How does an antibody grip a surface where acidic side chains lie right beside exposed hydrophobic ones? Charged groups need polar partners to replace the water they lose, while greasy patches need close nonpolar cover. A largely helical face of the target, a bacterial Stage 0 sporulation protein A homolog, poses both problems at once.

Target sequence: MRILIAEDDFLSRKLIQKILLGYGKCDVVVDGVEAVESFILAHQEEEPYKLICLDIMMPRMDGTQALKKIREIEKQKGITEGERAKIIMTTALNDKETVMGSYNIGCDAYASKPLNIEKLHEVIGKLGFVKKE

Starting antibody Fv: VH: EVTLKESGPALVKPTQTLTLTCTFSGFSLSTDGVMIGWIRQPPGKALEWLANIRDEKYIYYNPSLKNRLTISKDTSKNQVVLTMTNMDPVDTATYYCARNRGSRVNVWGQGTMVTVSS VL: DIQMTQSPSSLSASVGDRVTITCLASEDITFILAWYQQKPGKAPKLLIYAADYLKSGVPSRFSGSGSGTDYTLTISSLQPEDFATYYCQQYLSLQLTFGGGTKVEIK

Here is the predicted structure of the unmutated complex.
């Protein structure tokens, strides 16, 4: 499957990529504008992302803005809730309003940074994804 | 730093096939997800998109020209090649190769002028 | 395909003037629009992407705005080096299309 990782912090980006390579091919971007651009292109290529990992705090367009744009584009394309990309939001948390806002916009899961390997695998598994053998 | 250099003939006769090569420095075309495009500009006229390639599976052509265009990527030579058949004087233009970010152009080549005349 | 209509086709302005260039899409392109500057005899350069995000190194006198079908490039105080042709481009679809260009001439 095809996976998108949007993360501006180098260490977090490398860790997330290392973990998610066990599930599929990863595309990596460093801001929310690039995340939306990559999402659109993947749909046009008829290989949309099944899993998207979005950092909330990113330059130019933050992760909640990117989440909102992605969900709007899916709705415009007639993609149902059951068919849409699974989106994990990540943050160096303590902003409960942002977390609740993200769920209201339509993220599927949330993970606080610093991420640990076991917790991220657990979140991904709950979304219905299985590691490659 | 990334640089792009177009090469090919400056003069082509009508009906001949044009072959243009874009050679890249500062990055490898074997890098996943790199999209390369070709755009042309007739003298004094607007830009016209011709083709994009990511790899053999993801090739896109301008529909008005698709029967005349072929684009390919040679990662061993770090080159992208555009072929355009049945050239006509209206195809006289500067031809640019480009490295895209997604579908938009991020880096343009310097361009090469191609004149089509007898 | 998505047609891009750019206006005006040319304009003359003095140094220090505010210049506005418009770009109309034939259908909603959801901010997925780029602006390029092309100086005479040179390749184009990216100025703005995603409607209003400046490319690194672009002077702050350049700005983009718009949504849906209507987009605008503004130069707040025209400088002599801004004599160029400006193009918009939609990149929402794989069939990429450019506007017809706006030639900005200094009086």
């Amino acid at each position: 499957m095809r996976i998108l990782i949007a993360e501006d912090d180098f260490l977090s980006r490398k860790l997330i990529q290392k973990i998610l390579l066990g599930y599929g091919k990863c595309d990596v971007v460093v801001d929310g504008v690039e995340a939306v651009e990559s999402f659109i292109l993947a749909h046009q290529e008829e290989e949309p992302y099944k899993l998207i990992c979005l950092d909330i705090m990113m330059p130019r367009m933050d992760g909640t803005q990117a989440l909102k744009k992605i969900r709007e584009i899916e709705k415009q394309k007639g993609i149902t809730e059951g068919e849409r990309a699974k989106i994990i939001m990540t943050t160096a948390l303590n902003d409960k309003e942002t977390v609740m806002g993200s769920y209201n916009i339509g993220c599927d899961a949330y993970a606080s940074k610093p991420l640990n390997i076991e917790k991220l695998h657990e979140v991904i598994g709950k979304l219905g994804f299985v590691k490659k053998e | 730093e990334v640089t792009l250099k177009e090469s090919g003939p400056a003069l082509v006769k009508p009906t001949q096939t044009l072959t243009l090569t874009c050679t890249f420095s500062g990055f490898s075309l074997s890098t996943d997800g790199v999209m390369i495009g070709w755009i042309r500009q007739p003298p004094g006229k607007a830009l016209e998109w011709l083709a994009n390639i990511r790899d053999e599976k993801y090739i896109y052509y301008n529909p008005s020209l698709k029967n005349r265009l072929t684009i390919s990527k040679d990662t061993s030579k770090n080159q992208v090649v555009l072929t355009m058949t049945n050239m006509d004087p209206v195809d006289t233009a500067t031809y640019y190769c480009a490295r895209n970010r997604g579908s938009r152009v991020n880096v343009w080549g310097q361009g090469t002028m191609v004149t089509v005349s007898s | 395909d998505i047609q891009m209509t750019q206006s005006p086709s040319s304009l003359s302005a003095s140094v220090g003037d505010r210049v506005t260039i418009t770009c109309l899409a034939s259908e909603d392109i959801t901010f997925i629009l780029a602006w390029y500057q092309q100086k005479p005899g040179k390749a184009p350069k990216l100025l703005i992407y995603a409607a209003d995000y400046l490319k690194s190194g672009v002077p702050s006198r350049f700005s983009g705005s718009g949504s849906g079908t209507d987009y605008t490039l503004t130069i707040s105080s025209l400088q002599p080096e801004d004599f160029a042709t400006y193009y918009c481009q939609q990149y929402l679809s794989l069939q990429l299309t450019f506007g017809g260009g706006t030639k900005v001439e200094i009086k």

Every structure and binding outcome described here is a computational prediction, not a measurement. Numbering is sequential along each chain. Antibody residues are labelled VH or VL, and all others belong to the target.

At the start, VH supplies the salt bridges: VH R54 with E45, VH K57 with E47, VH R101 with E34 and VH R104 with E37. VL covers hydrophobic residues including V33, I40 and M61. Each variant is compared with the parent sequence, meaning the best design up to that point.

What does VH G102P do in CDR-H3?

Result: It is predicted to strengthen binding. Glycine only grazes L41, whereas proline rests against the helix at E37 and S38, probably filling empty space. VH Y60 also gains contact with E45, although some VL contacts are lost. The mutation is kept.

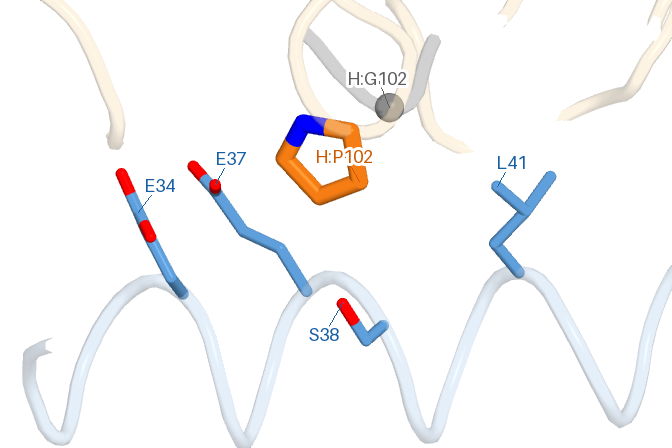
VH G102P near target E34, E37, S38 and L41, with the old side chain gray, the new one orange and target residues blue. In every panel, a dashed line is a polar contact in that particular model; the description keeps to bonds found in a majority of the models.

How does VL L92F fare in CDR-L3?

Result: This variant is predicted to bind far more tightly and becomes the parent sequence. Leucine hardly reaches I40 and Q44, but phenylalanine settles against I40, and VL F31 gains contact with V36. A flat ring may suit this spot better than a branched chain.

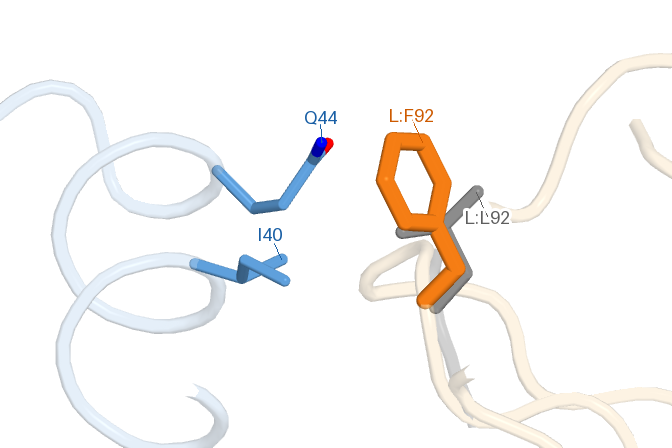
VL L92F beside target I40 and Q44.

What happens with VH P102G/VL F92M?

Result: The pair is predicted to be strongly deleterious and is dropped. Glycine gives up the packing against E37. Methionine still meets I40, and its backbone hydrogen-bonds to Q44, but it is more flexible than phenylalanine. Either mutation, or both, could be responsible.

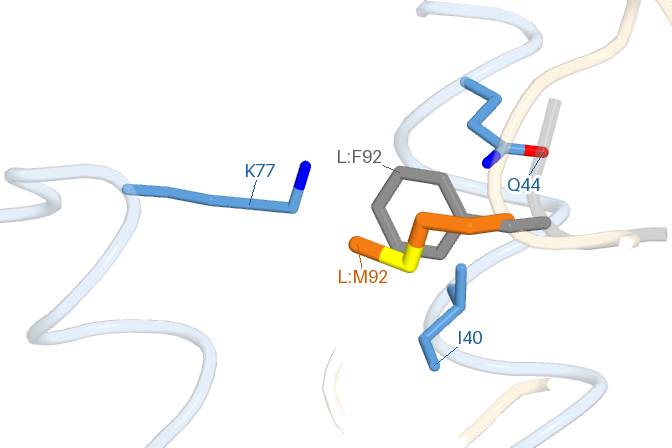
VL F92M with target I40, Q44 and K77.

What is the effect of VH R101K in CDR-H3?

Result: It is predicted to be neutral, and the parent sequence stands. Arginine lies against E34 and forms a salt bridge with it, while the shorter lysine only brushes E34 and E37. That bridge appears to contribute little.

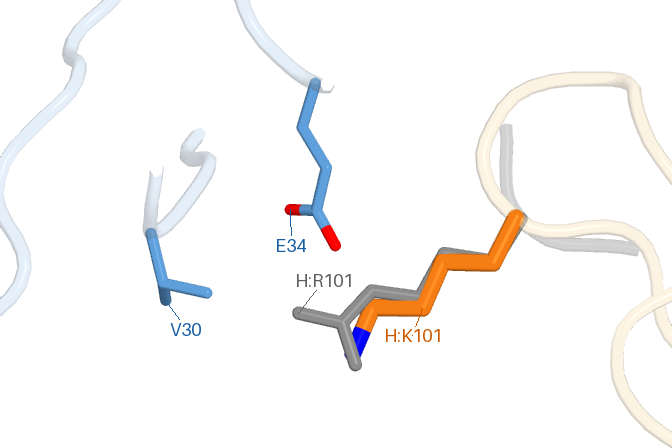
VH R101K near target V30 and E34.

How does VL I32N in CDR-L1 compare?

Result: It is a far poorer predicted binder, so isoleucine stays. Isoleucine covers I40, whereas the polar asparagine finds no lasting contact. VL F92 also loses I40, and VL F31 loses V36 and K69. New VH contacts with Q17, C26 and D27 suggest that the antibody shifts once this hydrophobic cluster loosens.

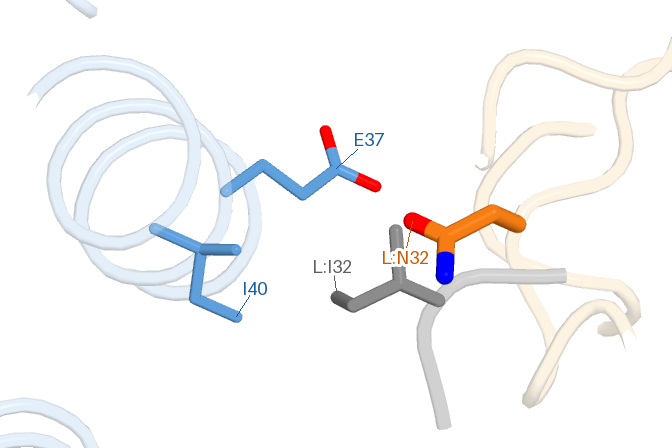
VL I32N beside target E37 and I40.

What follows from VH Y58A/R104L, in CDR-H2 and CDR-H3?

Result: The variant ranks worse and is set aside. Alanine loses the tyrosine's packing against E45 and its hydrogen bond to E47, and the salt bridge from VH K57 to E47 goes too. Leucine cannot replace the arginine's salt bridge with E37. This variant alone cannot show which loss matters.

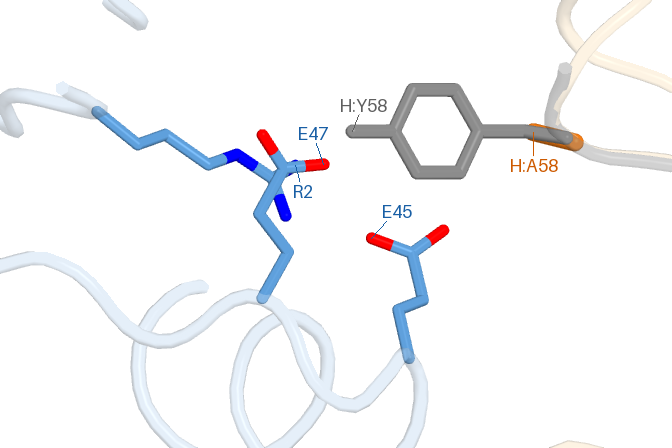
VH Y58A with target R2, E45 and E47.

And VH R104H on its own?

Result: It is predicted to weaken binding, so arginine is retained. Histidine, shorter and mostly uncharged, scarcely reaches E37. The lost salt bridge is the likely cause, and may also have hurt the variant with leucine here.

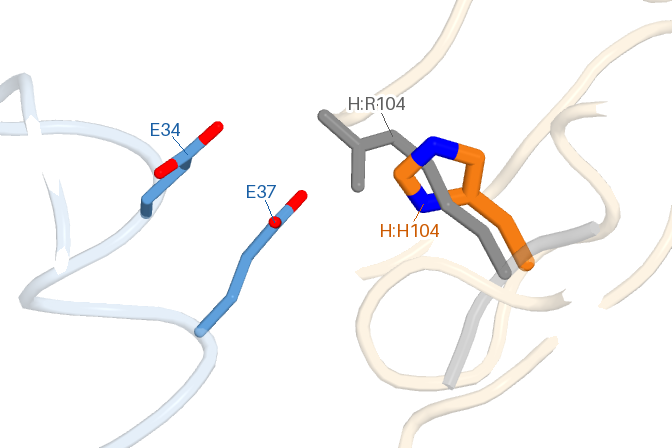
VH R104H near target E34 and E37.

What does VH P102L change?

Result: It ranks about the same, and proline stays. Leucine spreads over E34, E37, S38 and L41, where proline in the parent sequence rests only on E37. The wider contact brings no predicted gain, but the tie suggests that proline's rigid ring is not essential.

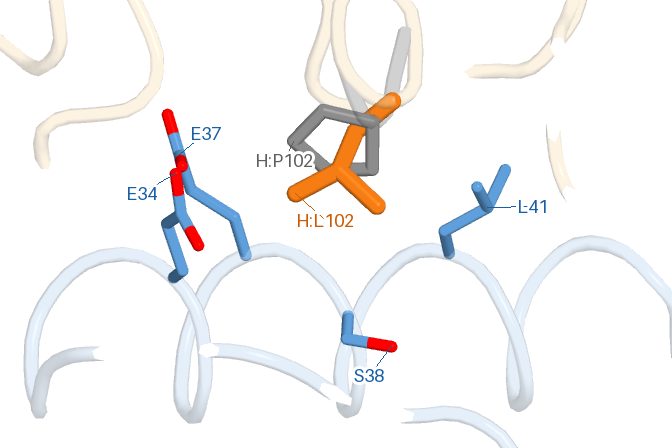
VH P102L with target E34, E37, S38 and L41.

How does the framework mutation VL Y49E fare?

Result: The variant is predicted to bind far more weakly and is discarded. Tyrosine covers V33 and hydrogen-bonds to R60. Glutamate forms a salt bridge with R60, but abandons V33 and puts negative charge near E37, while VH R104 ends up near the positive R60. Repulsion and lost packing probably outweigh the new bridge.

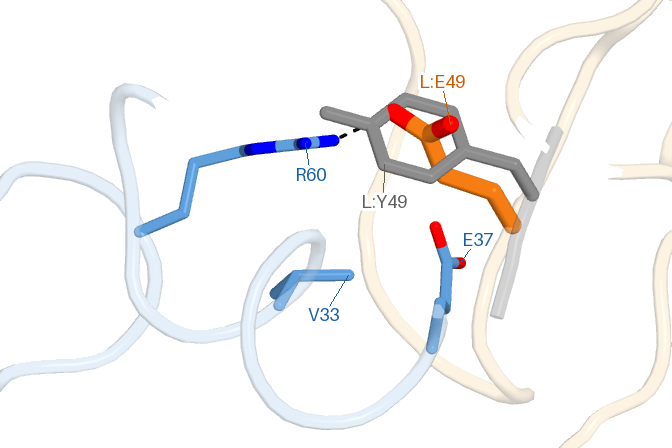
VL Y49E among target V33, E37 and R60.

What comes of VH V105I/VL F31H?

Result: The pair is predicted to be beneficial, and both mutations enter the parent sequence. VH position 105 has no steady target contact with either side chain. In CDR-L1, phenylalanine lies against V36 and K69, whereas histidine only skims K69. Elsewhere, VH P102 adds packing against E34 and S38, and VH R104 against E37, while VH R101 loses its bridge to E34 and VL Y49 its hydrogen bond to R60. CDR-H3 may sit more snugly, but neither mutation can be credited alone.

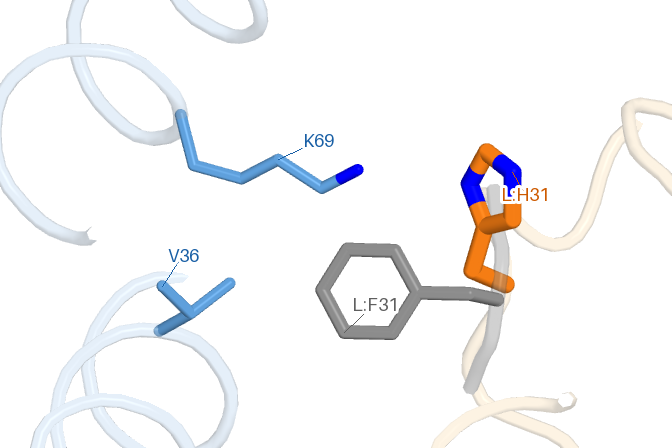
VL F31H beside target V36 and K69.

What about VL F92H?

Result: Predicted binding is essentially unchanged, and phenylalanine remains. Histidine makes only glancing contact with I40 and Q44, both of which phenylalanine covers, and VL T30 loses contact with I73. The contacts do not explain the tie, though both side chains are flat rings.

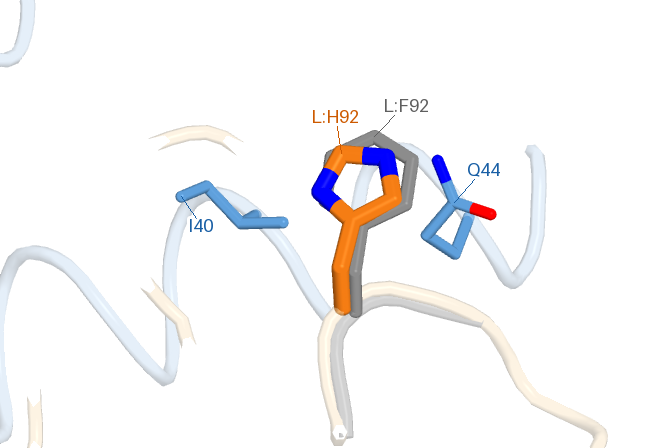
VL F92H near target I40 and Q44.

How does VH Y58V compare?

Result: It is predicted to be neutral and is not adopted. Valine hardly meets E45 and cannot make the tyrosine's hydrogen bond to E47. Those contacts seem dispensable, which points toward VH R104L as the costlier half of the earlier pair.

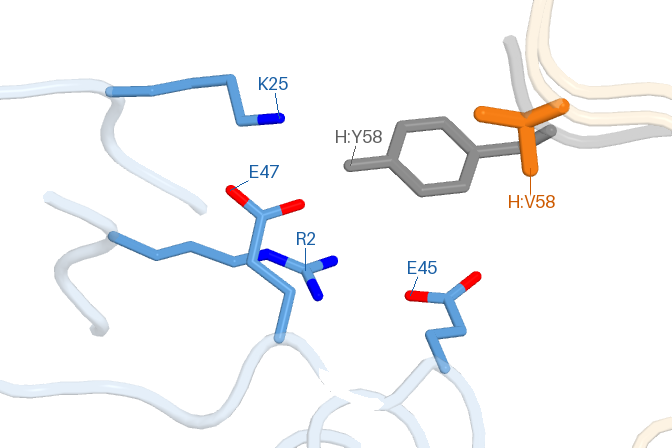
VH Y58V with target R2, K25, E45 and E47.

What does a positive charge do here, in VH Y58R?

Result: The variant ranks level with the parent sequence, which is retained. Arginine trades the tyrosine's contacts for a salt bridge with E45, but also approaches the target's R2, where repulsion may offset the attraction.

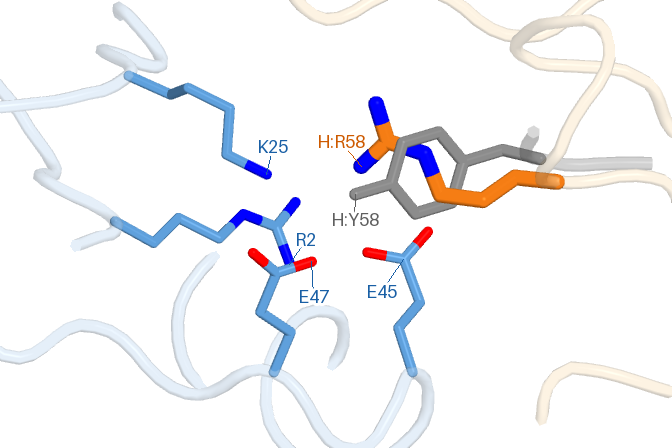
VH Y58R among target R2, K25, E45 and E47.

And VH Y58K?

Result: It is neither a better nor a poorer predicted binder, so tyrosine stays. Lysine keeps the packing against E45 and replaces the hydrogen bond to E47 with a salt bridge, again near R2. VL F92 loses contact with Q44. VH position 58 seems to tolerate quite different chemistries.

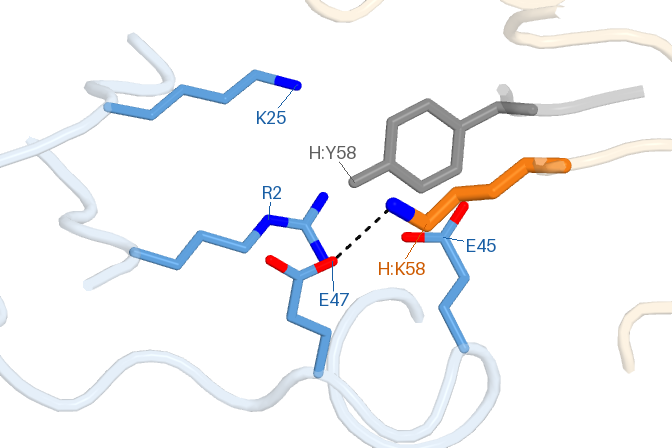
VH Y58K near target R2, K25, E45 and E47.

What happens with VL T30D/L94F, in CDR-L1 and CDR-L3?

Result: The pair is predicted to weaken binding greatly and is dropped. Aspartate loses the threonine's contact with I73. Phenylalanine keeps the leucine's contacts with Q44 and E45 and adds L41, but VH S103 loses L41. Packing also disappears between VH R104 and E37, and between VL Y53 and M61, while VH R101 gains V29, V30 and a bridge to E34. The larger ring may displace CDR-H3, although the two mutations are not tested separately.

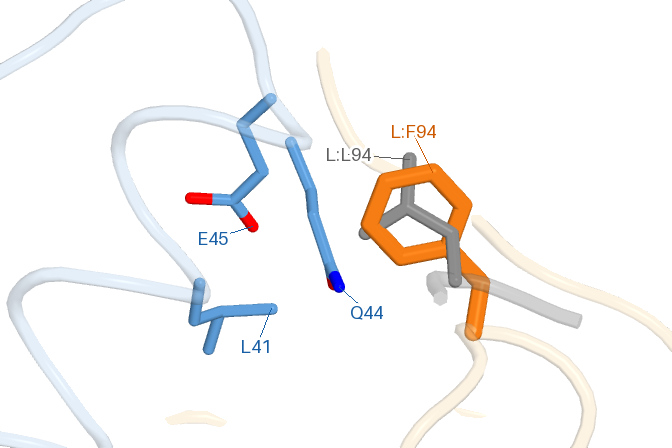
VL L94F beside target L41, Q44 and E45.

What does VH P102G do by itself in this parent sequence?

Result: It ranks worse, and proline is kept. Contacts with E34, E37 and S38 give way to a light touch on L41. VH S103, VH R104 and VL F92 also lose packing, and the return of the bridge from VH R101 to E34 does not compensate. A side chain here probably helps seat the loop.

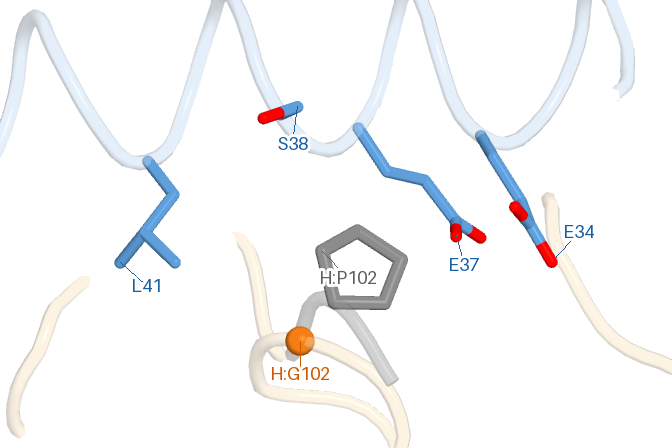
VH P102G with target E34, E37, S38 and L41.

Which design ranks best overall?

It carries VH G102P/V105I and VL F31H/L92F. It is a far better predicted binder than the start, and its interface is modelled with confidence.

Final sequence: VH: EVTLKESGPALVKPTQTLTLTCTFSGFSLSTDGVMIGWIRQPPGKALEWLANIRDEKYIYYNPSLKNRLTISKDTSKNQVVLTMTNMDPVDTATYYCARNRPSRINVWGQGTMVTVSS VL: DIQMTQSPSSLSASVGDRVTITCLASEDITHILAWYQQKPGKAPKLLIYAADYLKSGVPSRFSGSGSGTDYTLTISSLQPEDFATYYCQQYFSLQLTFGGGTKVEIK

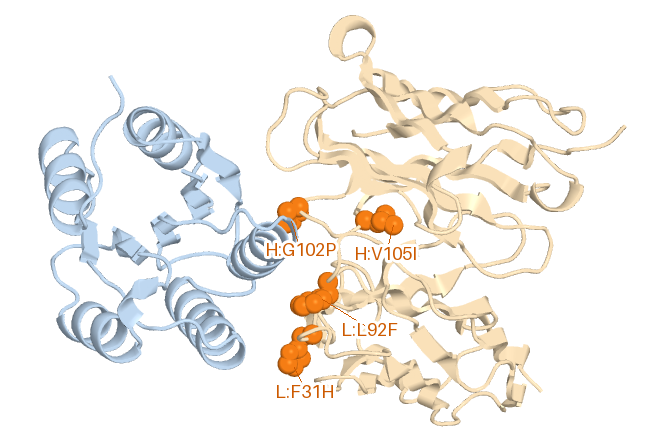
The final complex, with the target pale blue, the antibody pale orange and side chains that differ from the start as orange spheres.

What does this target want from a binder?

The predictions favor close packing along the helix that carries E37 and I40. At E37, that means arginine at VH 104 for the salt bridge and a nonpolar side chain, proline or leucine, at VH 102. At I40, it means hydrophobic isoleucine at VL 32 and a flat ring, phenylalanine or histidine, at VL 92. Tyrosine at VL 49 covers nearby V33, and VH I105 and VL H31 are favored as a pair. VH 58 is permissive, and VH 101 accepts lysine.

The predictions argue against glycine at VH 102, losing the charge at VH 104, polar asparagine at VL 32, an acid at VL 49 and the combination VL T30D/L94F. Acidic as this surface is, no mutation that makes a new salt bridge improves predicted binding.